Editing a minibinder against an NADPH-dependent FMN reductase

A glycine sits between an isoleucine and a histidine on a helix of our target, an NADPH-dependent FMN reductase from Actinomycetes. With no side chain, it leaves its stretch of backbone open to a visiting protein, here a 69-residue minibinder.

Target sequence: MPIILAVSGSPSATSRTASAAEHALALLGVRGHAVSHVAVRDLPSDDLLSGFRDTPALWTATDAVAQADGVIIATPVYKASYTGLLKAFLDLLPEDAFAGKVVLPLVTGGTIGHLLTIDYALRPVLTALGADHVVQGRFLLDSDIVRGGGGGGGGGGGDGGGDGRTRLTLEAERRLAETVAAFAAALERRSVVSPELKLVAGAVR

Starting binder: SEELRKRVREEFPDFSDEAVDMIVFFGEEDPSFLPLYLLALSKYEASGGSDPVSKRFYKEMKEYYEEQQ

Every structure and outcome below comes from a model's prediction, and none from an experiment.

At the start, the binder's Phe33 and Tyr37, on helix 3, cover that glycine, the target's Gly113. Binder Phe26, on helix 2, meets target Ile112, while helix 4 lies across the target's Leu115 and Leu116 and forms salt bridges nearby. Each mutant is built on the running best and compared with it.

How does binding shift, if at all, with the K43R mutant?

Prediction: It doesn't shift appreciably. Lys43, on helix 3, only grazes the target's Tyr120, and arginine keeps both the positive charge and the marginal contact. The starting design remains the running best.

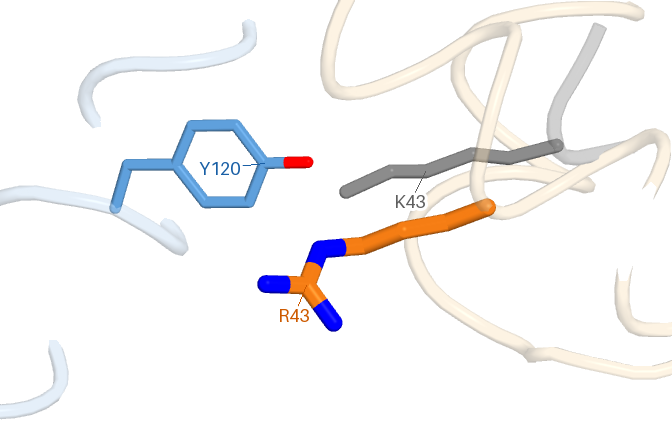
K43R beside target Tyr120, with the old side chain in gray, the new one in orange and the target's residue in blue. Only one of the repeated predictions is pictured each time, with dashes for its possible hydrogen bonds; the text counts only contacts that most of the models share.

Is the mutant with Y64M and E67K an upgrade or a downgrade?

Prediction: Neither; a sideways move, and it is not kept. On helix 4, methionine retains Tyr64's packing against target Ile112 and Leu141 but loses Arg175 and Phe139, backbone hydrogen bond included. Lys67 gives up a salt bridge to target Arg175 while removing a negative charge near the acidic Asp144 and Glu171. The losses and the relief may offset each other.

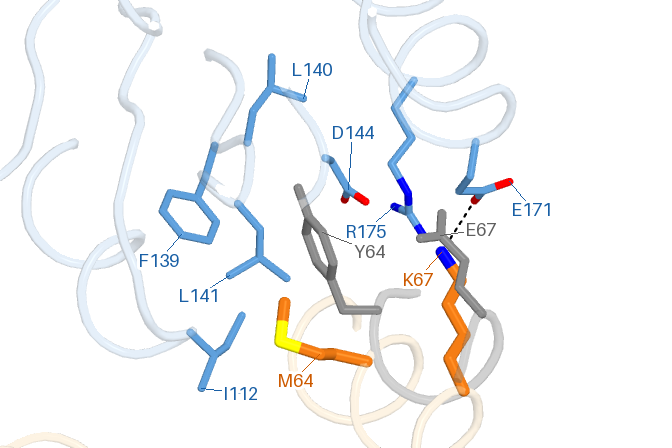
Y64M and E67K, with target residues including Ile112, Phe139, Glu171 and Arg175.

Do G27A and L41F together tend to improve or spoil binding?

Prediction: They tend to improve it, and this mutant becomes the running best. Neither position 27 on helix 2 nor 41 on helix 3 holds a lasting target contact, before or after. Elsewhere, binder Glu29 now reaches target Thr111, and binder Leu36 reaches Tyr120. Alanine favors a helix more than glycine does, and phenylalanine may fill out the binder's interior, so either edit could act through the fold.

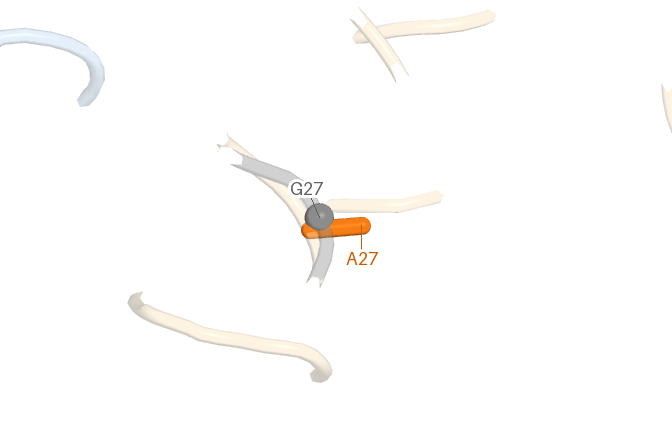
G27A, with the old binder laid onto the new pose and no target residue near enough to draw.

Which way, if any, does binding shift with Y37L and Y64K?

Prediction: It shifts sharply downward. In the running best, Tyr37 lies on target Gly113 and Leu116, and Tyr64 on Ile112. The mutant cannot be placed reliably, so its contacts are unknown. Since position 64 has already tolerated methionine, losing the ring at 37 is a plausible cause, though so is putting a charged lysine beside isoleucine.

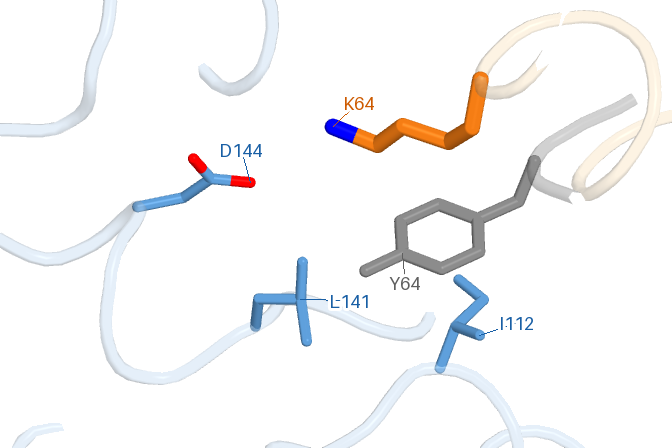
Y64K with target Ile112, Leu141 and Asp144.

For binding to the target, is Y64H an upgrade or a downgrade?

Prediction: Neither, so the running best stands. Histidine rests against target Ile112 as tyrosine does, and binder Met61 joins it there. A smaller, polar ring appears adequate for this contact.

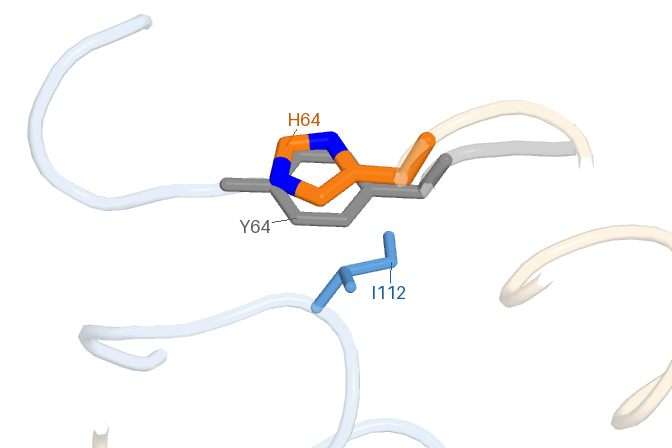
Y64H next to target Ile112.

Does pairing F33L with E60Y tend to improve or spoil binding?

Prediction: It tends to spoil it badly. Binder Phe33 spans the target's Val77, Ala80, Gly113 and His114, while Glu60, on helix 4, leans on target Leu115. No dependable arrangement emerges for the mutant. Leucine may be too small for that patch, or tyrosine may be a poor substitute for an acid near target Arg138.

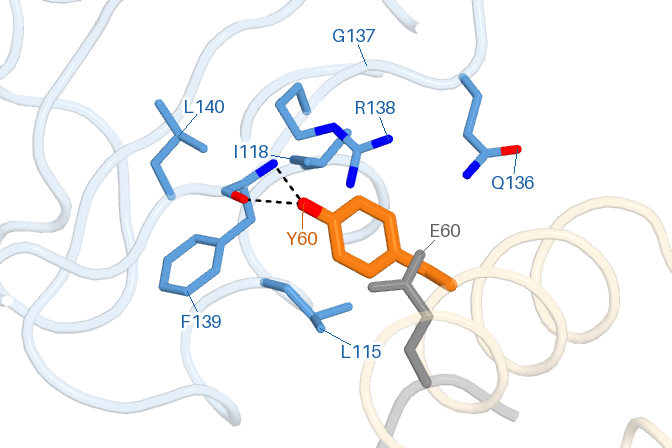
E60Y with target residues including Leu115, Gln136 and Arg138.

How does binding shift, if at all, with F26V?

Prediction: It shifts downward. Phe26 sits against target Ile112, which the shorter valine hardly reaches. The binder's Asp30 and Met61 pick up contacts, but its Glu29, Phe33 and Ala40 lose target Thr111, Val77 and Tyr120 respectively, and its Glu67 nears the similarly charged Glu171. The large ring may help seat the surrounding interface.

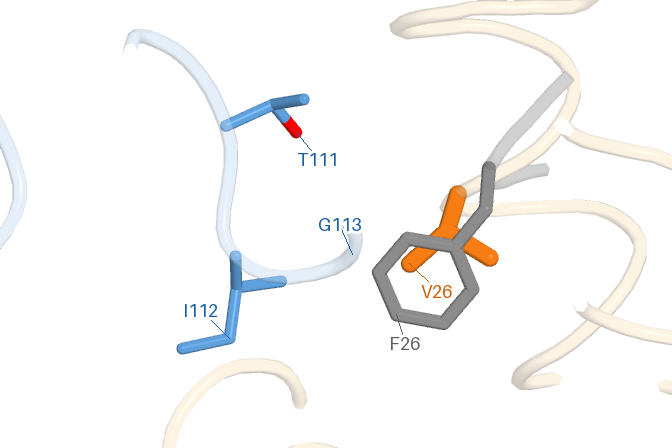
F26V with target Thr111, Ile112 and Gly113.

Is the mutant carrying E29T and L39Y an upgrade or a downgrade?

Prediction: A large downgrade. Glu29, on helix 2, hydrogen-bonds to target Thr111, whereas the shorter threonine loses touch. On helix 3, position 39 meets target Tyr120 as either leucine or tyrosine. The binder moves, breaking its Asp30 hydrogen bond to target His114 and sliding Phe33 off Val77 and Ala80 toward Thr111. Lost reach at 29 or added bulk at 39 could be responsible.

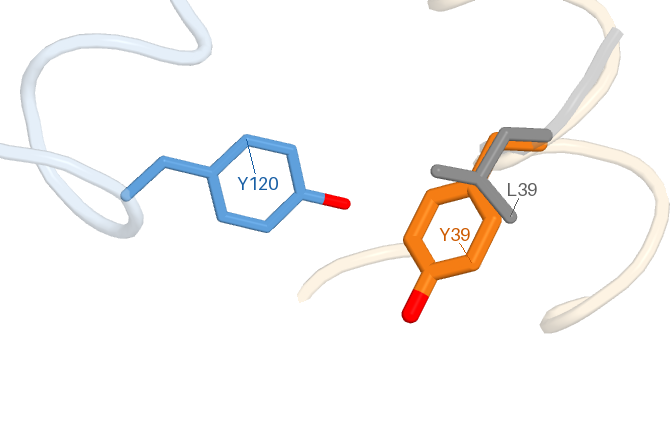
L39Y beside target Tyr120, with the old binder laid onto the new pose.

Do F33T and K43L tend to help or harm binding?

Prediction: They tend to harm it. Threonine trades Phe33's broad patch for target Thr111 alone, while Leu43, like lysine, just brushes target Tyr120. The binder repositions: Tyr37 gains a hydrogen bond to target Thr111, but Glu29 and Asp30 lose theirs. The missing ring seems the likelier cause, though it is not tested alone.

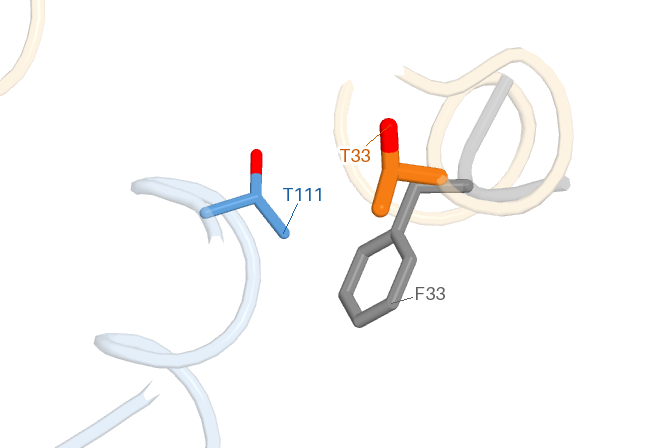
F33T beside target Thr111, with the old binder overlaid on the new pose.

Does binding shift with Y64F, and in which direction?

Prediction: It shifts downward. Removing the hydroxyl leaves the ring against target Ile112, so the contacts don't explain the drop. Tolerance of histidine might suggest that polarity helps, but methionine also passes in an earlier paired mutant, which leaves no simple rule.

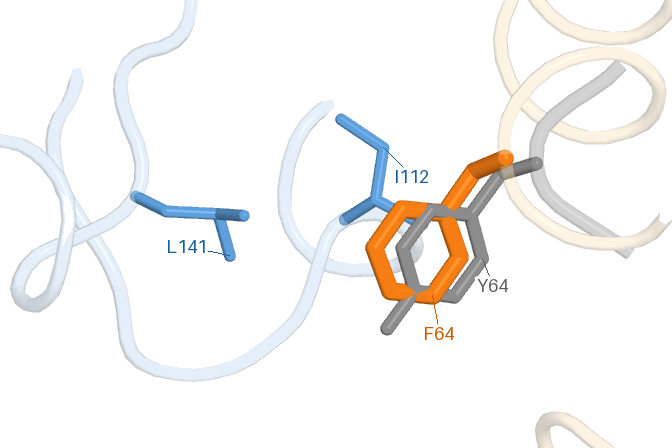
Y64F with target Ile112 and Leu141.

Is F26H combined with R56S an upgrade or a downgrade?

Prediction: A steep downgrade. Before the edits, Phe26 touches target Ile112, and Arg56, on helix 4, touches Gln136 near the target's positive Arg123. Afterward, the binder's placement is uncertain. Serine should ease the repulsion, but its shorter reach, a more polar ring beside Ile112, or both may cost more.

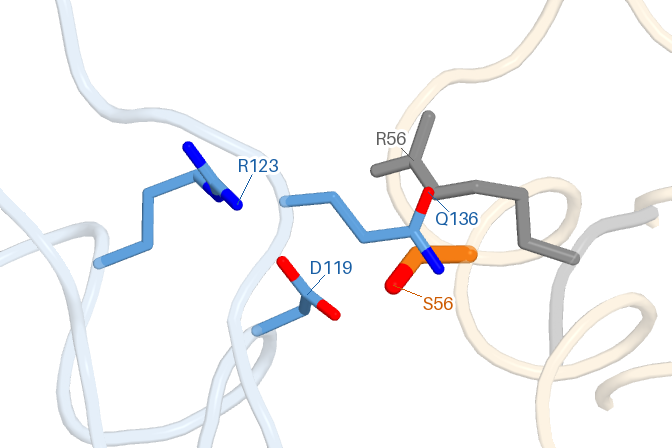
R56S with target Asp119, Arg123 and Gln136.

Do F33G and Y37R tend to improve or spoil binding?

Prediction: They tend to spoil it severely. Both helix 3 rings over target Gly113 are gone, and no trustworthy complex remains to inspect. Glycine offers no side chain and can loosen a helix, while arginine brings charge to a largely nonpolar spot, so both may contribute.

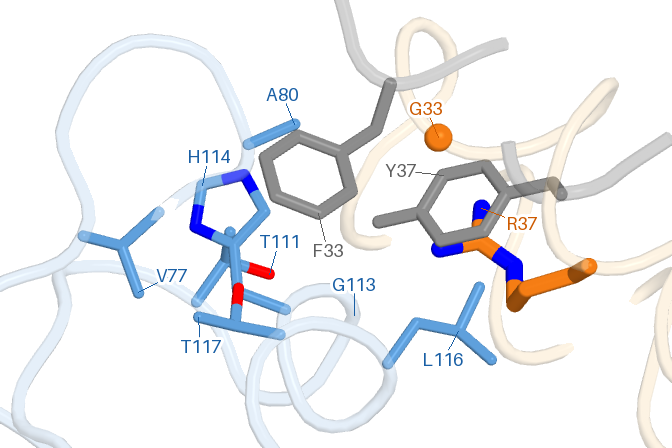
F33G and Y37R, with target residues including Val77, Gly113, His114 and Leu116.

How does binding shift, if at all, with Y37I and E60L?

Prediction: It shifts far downward. Tyr37 covers target Gly113 and Leu116, and Glu60 meets Leu115, but with their replacements the binder finds no convincing seat. Being hydrophobic is apparently not enough: branched isoleucine may fit poorly where a flat ring lies, and leucine cannot pair with nearby target arginines.

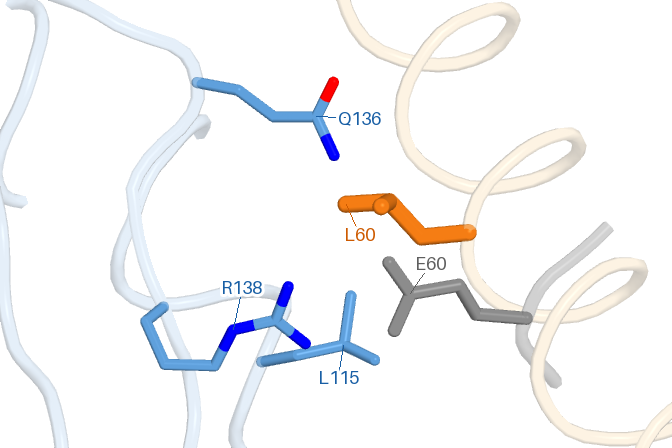
E60L with target Leu115, Gln136 and Arg138.

For binding, is the mutant with E28K and K43R an upgrade or a downgrade?

Prediction: An upgrade, and both edits join the running best. Position 28, on helix 2, has no stable target contact with either charge, and position 43 still only skims target Tyr120. K43R alone is neutral in the starting design, which hints at E28K or the combination. Altered surface charge might matter, but the contacts offer no explanation.

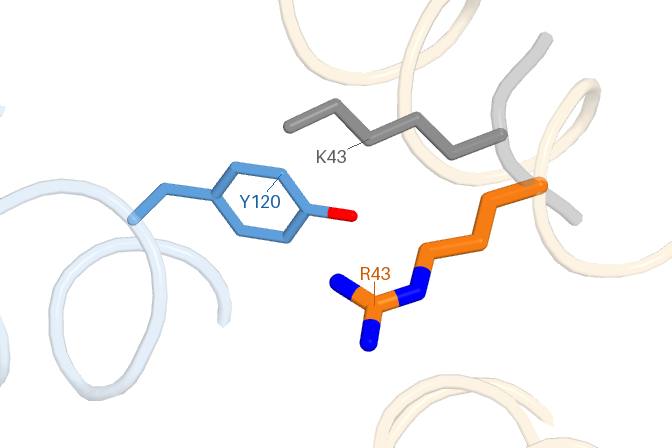
K43R next to target Tyr120.

Does F12Y tend to improve or spoil binding?

Prediction: It tends to improve it, and the edit is carried forward. This loop residue makes no persistent target contact with or without the hydroxyl. On helix 4, however, Val53 gains packing against target Tyr120, and Arg56 against target Asp119 and Arg123. The effect looks indirect, perhaps a small change in how the binder's helices settle.

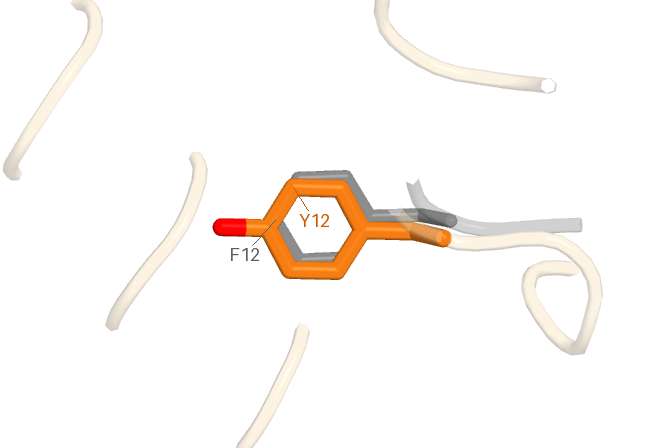
F12Y, with no target residue close enough to draw.

Which way, if any, does binding shift with R43V and M61V?

Prediction: It shifts a long way downward. Val43 loses arginine's faint touch on target Tyr120. On helix 4, Met61 lies across target Leu115 and Leu116, whereas valine meets Ile112. The binder's Tyr37 and Arg56 gain hydrogen bonds to the target backbone, but Glu29 and Asp30 lose theirs to Thr111 and His114. Valine is short and a weak helix former, which could hurt at either position.

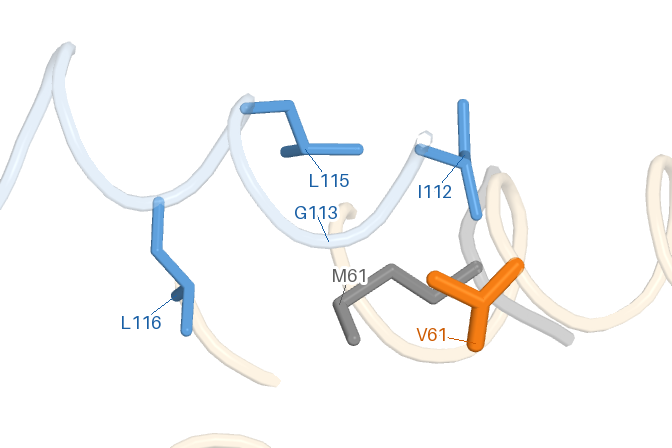
M61V with target Ile112, Gly113, Leu115 and Leu116.

The best design overall carries F12Y, G27A, E28K, L41F and K43R. It is predicted to be far better than the start, and its interface is modelled with confidence.

Final binder: SEELRKRVREEYPDFSDEAVDMIVFFAKEDPSFLPLYLLAFSRYEASGGSDPVSKRFYKEMKEYYEEQQ

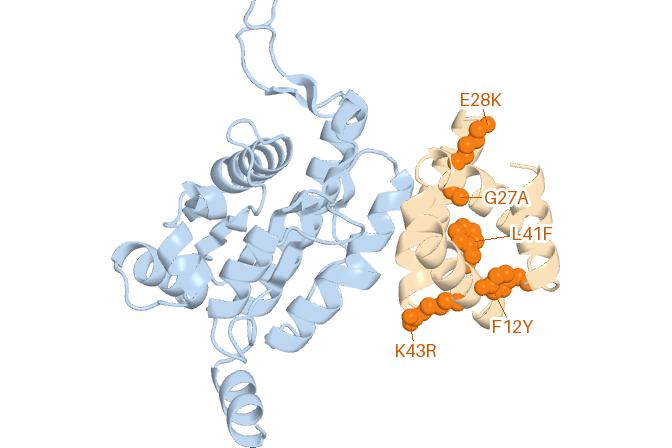
The final complex, with the target in pale blue, the binder in pale orange and side chains that differ from the start as orange spheres.

What does this target want? The predictions favor aromatic rings at binder positions 26, 33 and 37, gathered around target Gly113, though only Phe26 is tested alone. Nonpolar side chains at 36, 39, 40, 53, 57 and 61 cover the target's Leu115, Leu116 and Tyr120. Around them, binder Glu29 and Asp30 hydrogen-bond to target Thr111 and His114, Arg56 pairs with target Asp119, and Glu60 with target Arg138 and Arg175. At position 64, beside target Ile112, tyrosine or histidine fares better than phenylalanine.

The predictions discourage replacing the central rings with smaller or charged residues and, on the evidence of paired edits, shortening Glu29, Arg56 or Met61 or removing Glu60's charge. They favor keeping that interface intact and refining positions that touch the target little or not at all.